The target is a bacterial cupin domain.

Target sequence: MKIIKNTASQSLQGPEATFSGRVRIDNHFEPGSPSRIGAALVTFEPGARTAWHAHGAGQLLYVTEGKGWIQKAGEPKQLIEAGDTVWIAANEKHWHGASQDRAMSHVAVAEASETAPAAIWMEKVTDDEYQA

Starting nanobody, numbered sequentially rather than by an antibody scheme: ELQLVESGGGLVQAGGSLTVSCAASGFTFSNYAIGWSRQAPGKERELVAYIGNEAFIYYEDTVKGRFTISRDNAKNTLYLQMNSLKPEDTAMYYCARWSENMFEPGYWGQGTQVTVSG

Predicted complex (target, then binder):
Amino acid sequence: MKIIKNTASQSLQGPEATFSGRVRIDNHFEPGSPSRIGAALVTFEPGARTAWHAHGAGQLLYVTEGKGWIQKAGEPKQLIEAGDTVWIAANEKHWHGASQDRAMSHVAVAEASETAPAAIWMEKVTDDEYQA
Amino acid sequence: ELQLVESGGGLVQAGGSLTVSCAASGFTFSNYAIGWSRQAPGKERELVAYIGNEAFIYYEDTVKGRFTISRDNAKNTLYLQMNSLKPEDTAMYYCARWSENMFEPGYWGQGTQVTVSG
Repeated sequence: MKIIKNTASQSLQGPEATFSGRVRIDNHFEPGSPSRIGAALVTFEPGARTAWHAHGAGQLLYVTEGKGWIQKAGEPKQLIEAGDTVWIAANEKHWHGASQDRAMSHVAVAEASETAPAAIWMEKVTDDEYQA
Repeated sequence: ELQLVESGGGLVQAGGSLTVSCAASGFTFSNYAIGWSRQAPGKERELVAYIGNEAFIYYEDTVKGRFTISRDNAKNTLYLQMNSLKPEDTAMYYCARWSENMFEPGYWGQGTQVTVSG
């Protein structure tokens, strides 16, 4: 059994290549073989968001605080808020982030393997796309 | 030094076929999922296909049945055979190796242009 204490972990900034705006990543955890899970708590400041991306084995989001947006490519933006669980199926191109006026935090869980990449990062979400 | 170098792009008539390839170096090629994305002018980059170790292959719905991805791990080379090409397939095609960490970017080549006329 392993406990990752939040007080013992340093927050990481979300990389600029894969995020827009201020994003914080806490408690990133990958237990290793035989498990293929990666998990973290991700916090988006207002207006911050991921780039467009997909997950080879899907992604679970559980929104812990605030309000945000999620959008599958080719579909309208949808609101997500604290208490929501989101399942993104394997290889679905999407983005998510905070709303314009409220921060948002979620747990992210994704799986990686030799046959299914944990994330497939694509282009950034433009201001026009974000505001649409 | 990690490098992904695409080649084989060009001009082809609608209904025609083309194969693009990607030469990889600077990492253990067989240990990574690798694939293709594309970007048409004025459009977003989209996933086309990827191939994992040996058996797992994904195709985007718009190319399924027309495109075939394969890899040769002995030559560190990735291929995309494109059949029944349409003008909508016109794009810059990028070879990509994705990160195992869900937050870090992957690696991309410079791309090879595919132009489908007619």

All structures and effects described here are computed predictions, not experimental measurements.

## Variant 1: I57T

Q: What does I57T do in the nanobody's CDR2?

A: It is predicted to be tolerated, and the starting design remains the reference, the best design so far. Neither isoleucine nor the more polar threonine makes a steady target contact here, which probably explains the indifference. Binder Tyr50 picks up a contact with target Ala116, without evident benefit.

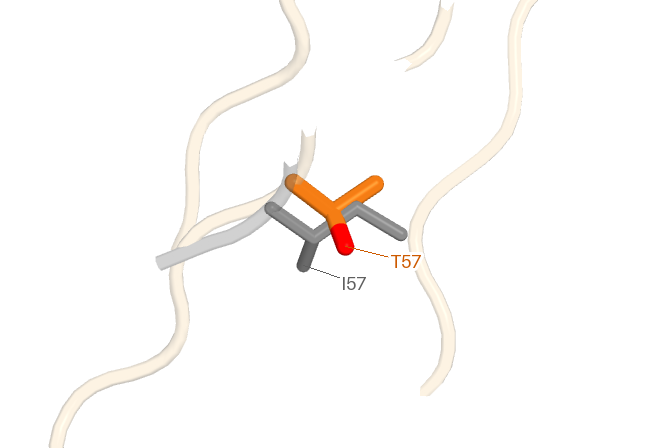
I57T, with the old side chain gray and the new one orange; target residues, blue in close-ups, are too distant to appear here. Throughout, dashed lines are the polar contacts of just the one model drawn; the text follows the consensus of the predictions, so the two can differ.

## Variant 2: Y58D/S99F

Q: What follows from Y58D/S99F, which puts an acid in CDR2 and an aromatic ring in CDR3?

A: The pair is predicted to be very damaging and is dropped. In the reference, binder Tyr58 rests against target Asn91, while binder Ser99 only grazes target Ala118 and Ala119. The variant cannot be placed reliably on the target. Losing one ring, crowding in another, or both could be responsible.

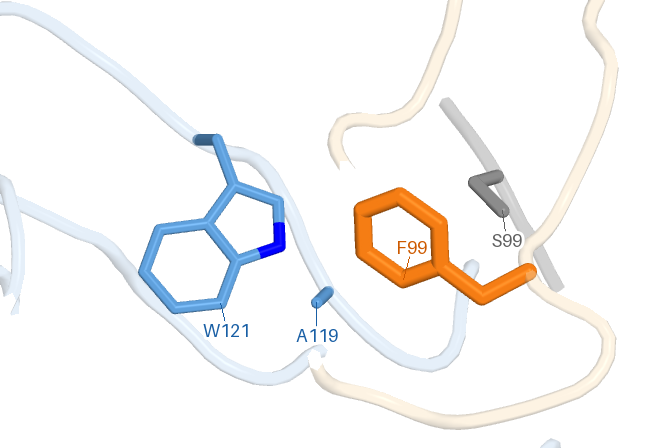
The S99F change, with target Ala119 and Trp121.

## Variant 3: Y50K/N101G

Q: How does the design fare with Y50K/N101G, in CDR2 and CDR3?

A: Binding is predicted to be severely impaired, so the reference stays. Binder Tyr50 hydrogen-bonds to target Asn91 and lies against target Pro117 and Ile120, whereas binder Asn101 hardly reaches target His28 and Glu30. The variant's binding mode is uncertain. A flexible, charged lysine is plausibly a poor substitute for the ring, though this pair alone cannot establish that.

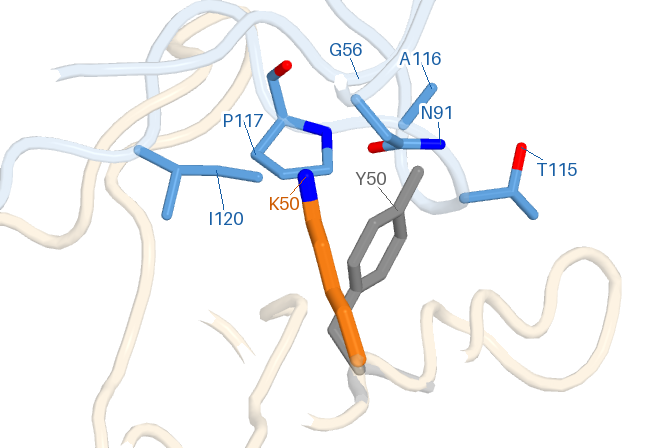
Y50K laid onto the earlier design's pose, with target residues including Asn91, Pro117 and Ile120.

## Variant 4: P105E

Q: What happens when P105E replaces a CDR3 proline with glutamate?

A: Predicted binding is about the same, and the change is not kept. Binder Pro105 touches target Ala17 and Thr18, and glutamate retains only the Ala17 contact. Neither the rigid proline ring nor its contact with Thr18 appears essential.

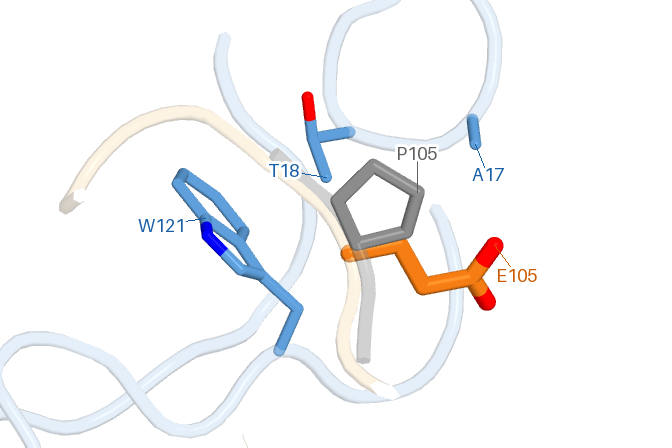
P105E beside target Ala17, Thr18 and Trp121.

## Variant 5: Y58N

Q: What is the effect of Y58N alone in CDR2?

A: This change is predicted to impair binding and is discarded. The small amide replaces a ring that lies against target Asn91, and no dependable model of the new complex emerges. The result suggests that the broad aromatic surface at binder position 58 is useful.

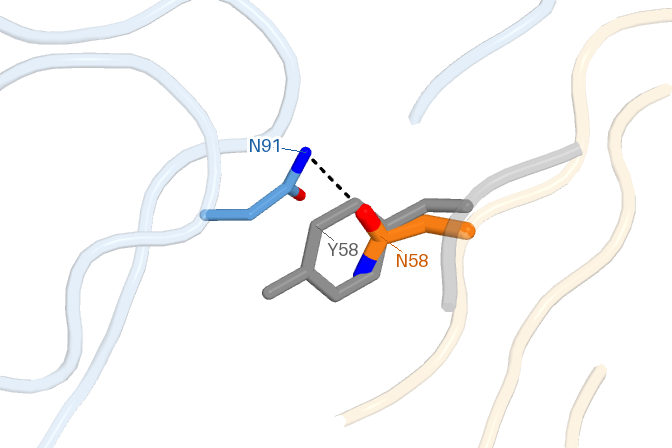
Y58N next to target Asn91.

## Variant 6: M102V/F103I

Q: How does CDR3 respond to M102V/F103I, two exchanges among hydrophobic residues?

A: They are predicted to be damaging together, and neither is kept. Binder Met102 fits against target Gly38, Ala39, Ala108 and Ala118, and binder Phe103 against target Phe19, Ile25, His28, Ala40 and Val42. The new contacts cannot be assigned with confidence. Shorter, beta-branched side chains may fail to fill this largely nonpolar site, so shape seems to matter alongside hydrophobicity.

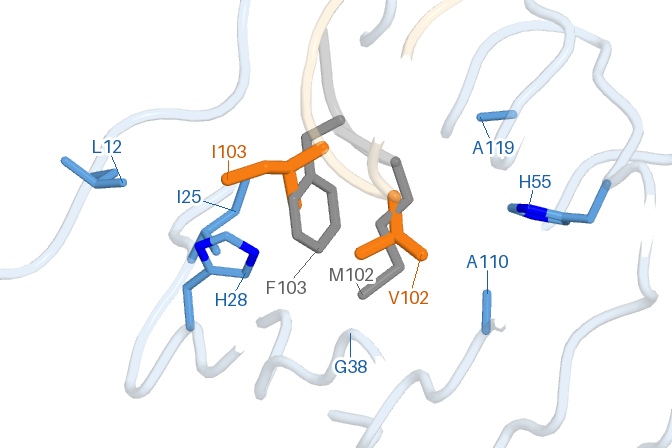
M102V/F103I among target residues including Ile25, His28, Gly38 and Ala110.

## Variant 7: Y50R/E100A

Q: What comes of Y50R/E100A, which adds a positive charge to CDR2 and removes a negative one from CDR3?

A: The pair is predicted to impair binding greatly, and the reference stands. Binder Glu100 only skims target Ala112 and Ala118, while binder Tyr50 engages target Asn91, Pro117 and Ile120. The variant has no trustworthy placement. Losing the tyrosine is the likelier cause, as in variant 3, but neither variant isolates it.

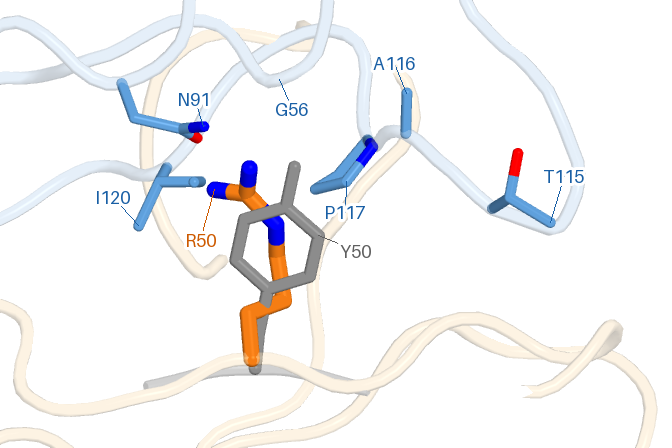
Y50R superimposed on the earlier design's pose, near target Asn91, Pro117 and Ile120.

## Variant 8: G52N/F56T

Q: What does G52N/F56T do in CDR2?

A: It is predicted to be damaging and is set aside. Binder Gly52 lies just within reach of target Glu114 and Thr115, and binder Phe56 leans on that threonine. With the variant's position unresolved, the cause is open: asparagine may fit poorly against this target loop, or the small threonine may not replace the ring's contact.

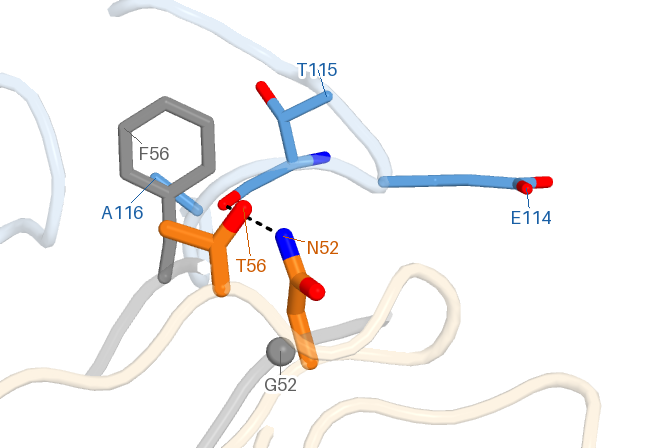
G52N/F56T with target Glu114, Thr115 and Ala116.

## Variant 9: G52T/F56Y

Q: What does G52T/F56Y do at the same two positions?

A: It is predicted to improve binding and becomes the reference. Binder Thr52 hydrogen-bonds to the backbone of target Glu114 and meets target Thr115 and Ala116, while binder Tyr56 preserves the ring contact with Thr115.

Elsewhere, binder Glu54 reaches target Glu114, and binder Ser99 forms backbone hydrogen bonds with target Ala118 and Ala119. Binder Glu44 loses its packing with target Glu123, and binder Phe103 its hydrogen bond to target Thr18. Threonine plausibly fills space that glycine leaves empty, but the credit belongs to the pair.

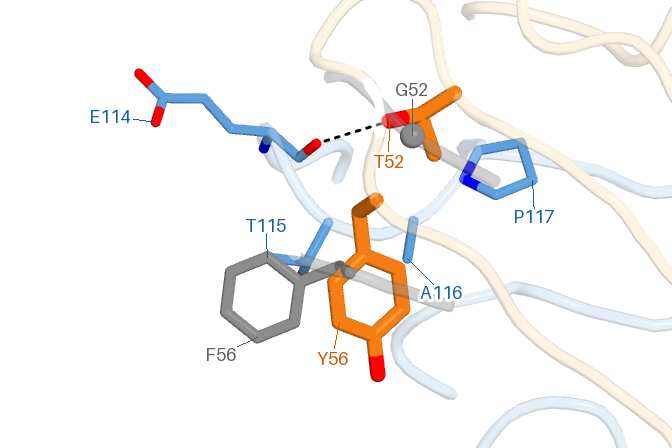
G52T/F56Y with target Glu114, Thr115, Ala116 and Pro117.

## Variant 10: Y58W

Q: How does the larger ring of Y58W fare in CDR2?

A: Tryptophan is predicted to be tolerated, with no gain, so the reference keeps tyrosine. Both rings rest on target Asn91. Together with Y58N, this suggests that either aromatic face can serve where a small polar group cannot.

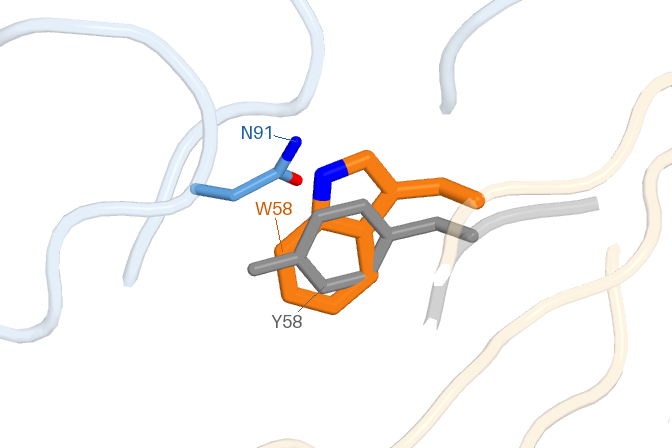
Y58W beside target Asn91.

## Variant 11: Y58W/W98I

Q: What if that change is joined by one in CDR3, as Y58W/W98I?

A: The combination is predicted to be advantageous, and both changes enter the reference. Binder Trp58 still meets target Asn91, and binder Ile98 contacts target Pro117 and Ile120 just as tryptophan does. Binder Glu44 gains a salt bridge to target Lys93 but also approaches the like-charged target Glu123, and binder Phe103 regains its bond to target Thr18. Binder Ser99 loses its backbone bonds, and binder Ala33 its contact with target Pro117.

Since Y58W alone is neutral, W98I seems to matter, by itself or together with Trp58. A compact aliphatic group may suit this nonpolar patch, though the mixed contact shifts give no clear explanation.

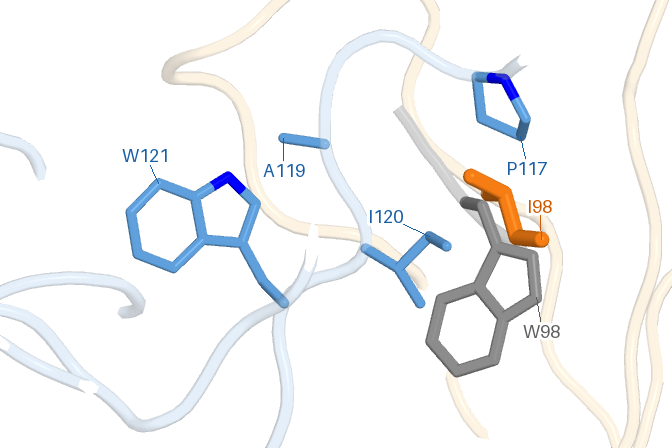
The W98I change, with target Pro117, Ala119, Ile120 and Trp121.

## Variant 12: N101G

Q: What does N101G do on its own in CDR3?

A: Predicted binding improves, and Gly101 is carried forward. The asparagine only brushes target Glu30, Ala118 and Ala119, and glycine stays marginally in touch with the two alanines. These contacts do not explain the gain; glycine may let the loop bend more easily. The result also points toward Y50K as the problem in variant 3, although the surrounding sequence differs.

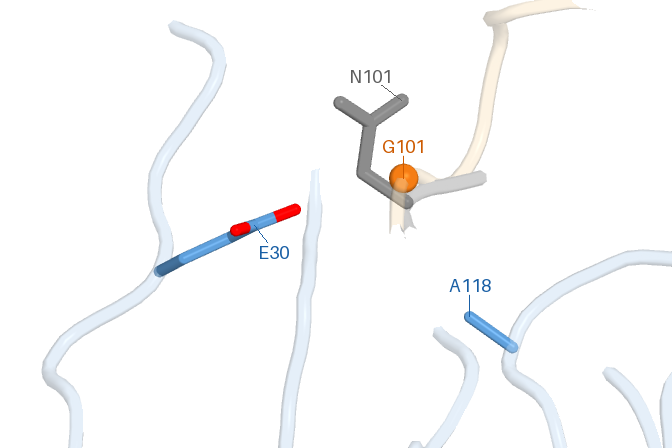
N101G near target Glu30 and Ala118.

## Variant 13: F103Y/P105R

Q: How does F103Y/P105R, also in CDR3, affect the design?

A: It is predicted to be highly damaging and is not adopted. Binder Tyr103 keeps the contacts with target Phe19 and Ile25 but loses those with His28, Ala40 and Val42, along with the backbone bond to Thr18. Binder Arg105 touches target Ala17 but not Thr18. A new contact between binder Met102 and target Ala110 does not compensate. Burying a hydroxyl in a mostly nonpolar pocket is probably costly, though arginine may contribute too.

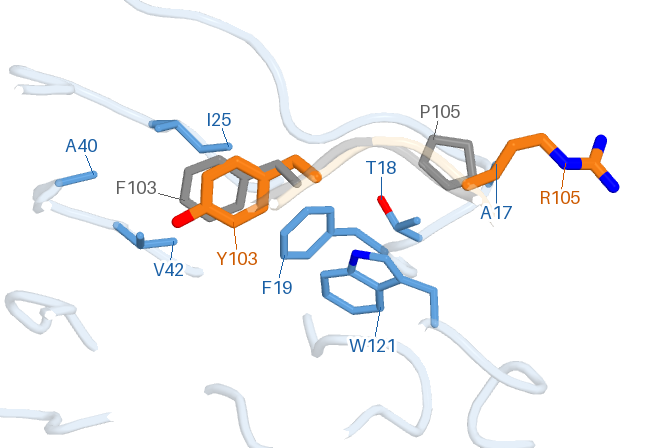
F103Y/P105R with target residues including Ala17, Phe19, Ile25, Ala40 and Val42.

## Variant 14: W58Q

Q: What is the result of W58Q in CDR2?

A: Glutamine is predicted to impair binding sharply, so Trp58 stays. The tryptophan lies against target Asn91, which glutamine scarcely reaches. Binder framework residue Trp108 also trades its hydrogen bond to the backbone of target Trp121 for a contact with target Met122. As with Y58N, an amide seems unable to stand in for a ring.

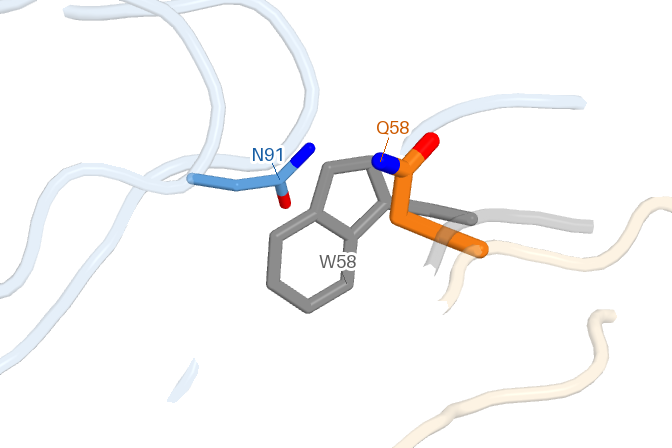
W58Q next to target Asn91.

## Variant 15: G101R/P105R

Q: What happens when G101R/P105R places two arginines in CDR3?

A: Binding is predicted to be impaired, and the reference is unchanged. Binder Arg101 forms a salt bridge with target Glu30 that glycine cannot, and binder Met102 gains target Val109. However, binder Arg105 holds only target Ala17, and the hydrogen bonds from binder Phe103 and Trp108 to target Thr18 and Trp121, respectively, disappear. Replacing both glycine and proline may reshape the loop at a cost greater than the salt bridge repays.

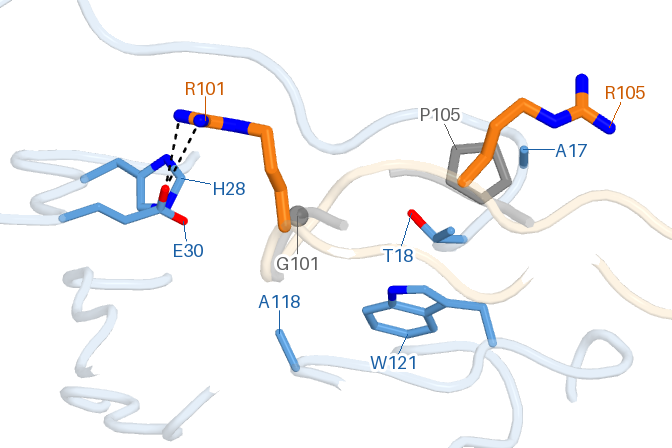
G101R/P105R with target residues including Ala17, Thr18, Glu30 and Trp121.

## Variant 16: G106T

Q: What does G106T do near the end of CDR3?

A: This change is predicted to be advantageous and joins the reference. Glycine has no lasting target contact, whereas threonine lies against target Trp121 and hydrogen-bonds to its backbone. Binder Glu104 also gains a backbone hydrogen bond to that tryptophan, and binder Met102 reaches target Ala110. With both a hydroxyl and a methyl group, threonine probably helps fasten the loop to this target strand.

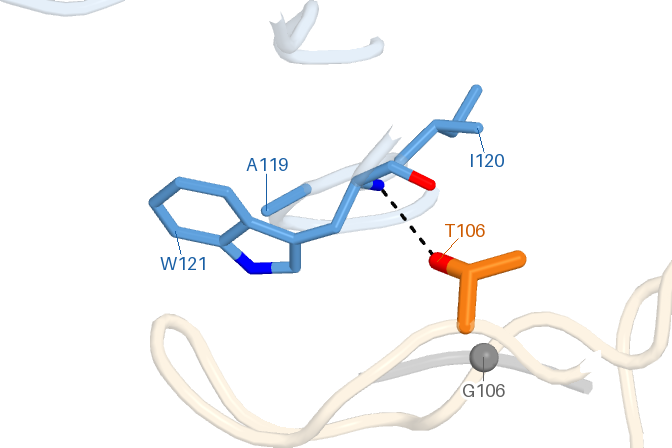
G106T alongside target Ala119, Ile120 and Trp121.

## Variant 17: E54K

Q: What follows from reversing a CDR2 charge with E54K?

A: The reversal is predicted to be neutral, and the reference keeps Glu54. Both side chains touch target Glu114. Lysine might be expected to benefit from that acidic neighbor, but no salt bridge appears, suggesting that charge matters little here.

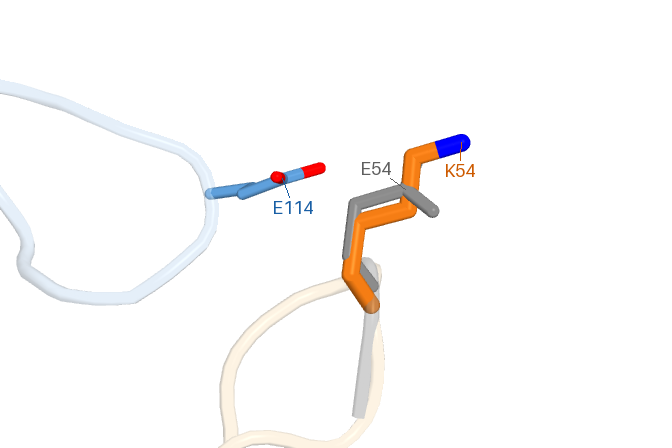
E54K beside target Glu114.

## What the target favors

The best design is variant 16, which carries G52T/F56Y/Y58W/W98I/N101G/G106T. It is predicted to bind far better than the starting nanobody, and its interface is modelled with confidence.

Final sequence: ELQLVESGGGLVQAGGSLTVSCAASGFTFSNYAIGWSRQAPGKERELVAYITNEAYIWYEDTVKGRFTISRDNAKNTLYLQMNSLKPEDTAMYYCARISEGMFEPTYWGQGTQVTVSG

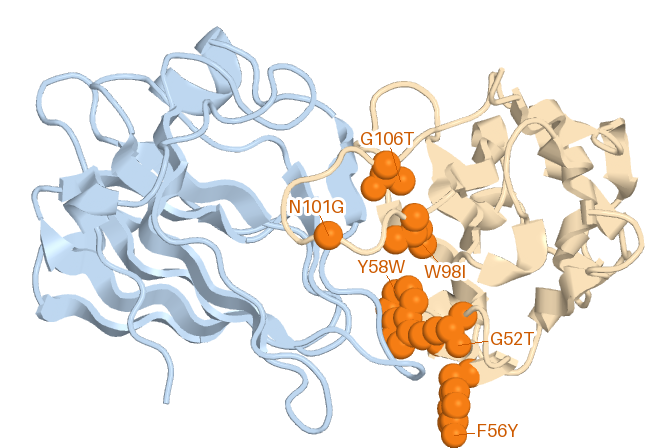
The final complex, with the target pale blue, the binder pale orange and the side chains that differ from the start as orange spheres.

The predictions favor a CDR3 with well-fitted hydrophobic side chains. Binder Met102 lies against target Gly38, Ala108 and Ala110, and binder Phe103 occupies the pocket lined by target Phe19, Ile25, His28, Ala40 and Val42. Around them, the preferred binder residues are a compact isoleucine at 98 against target Pro117 and Ile120, glycine at 101, and threonine at 106 to bond with the backbone of target Trp121.

In CDR2, they favor keeping Tyr50 and an aromatic ring at 58, both against target Asn91. Binder Thr52 paired with Tyr56 suits the target loop at Glu114 and Thr115. Binder positions 54, 57 and 105 allow some freedom, accepting lysine, threonine and glutamate respectively.

The predictions argue against nonaromatic polar residues at binder position 58. On the less certain evidence of paired changes, they also disfavor a positive charge at 50, Asn52 with Thr56, a bulky ring at 99, beta-branched residues at 102 and 103, a hydroxyl on the ring at 103, and arginine at 105.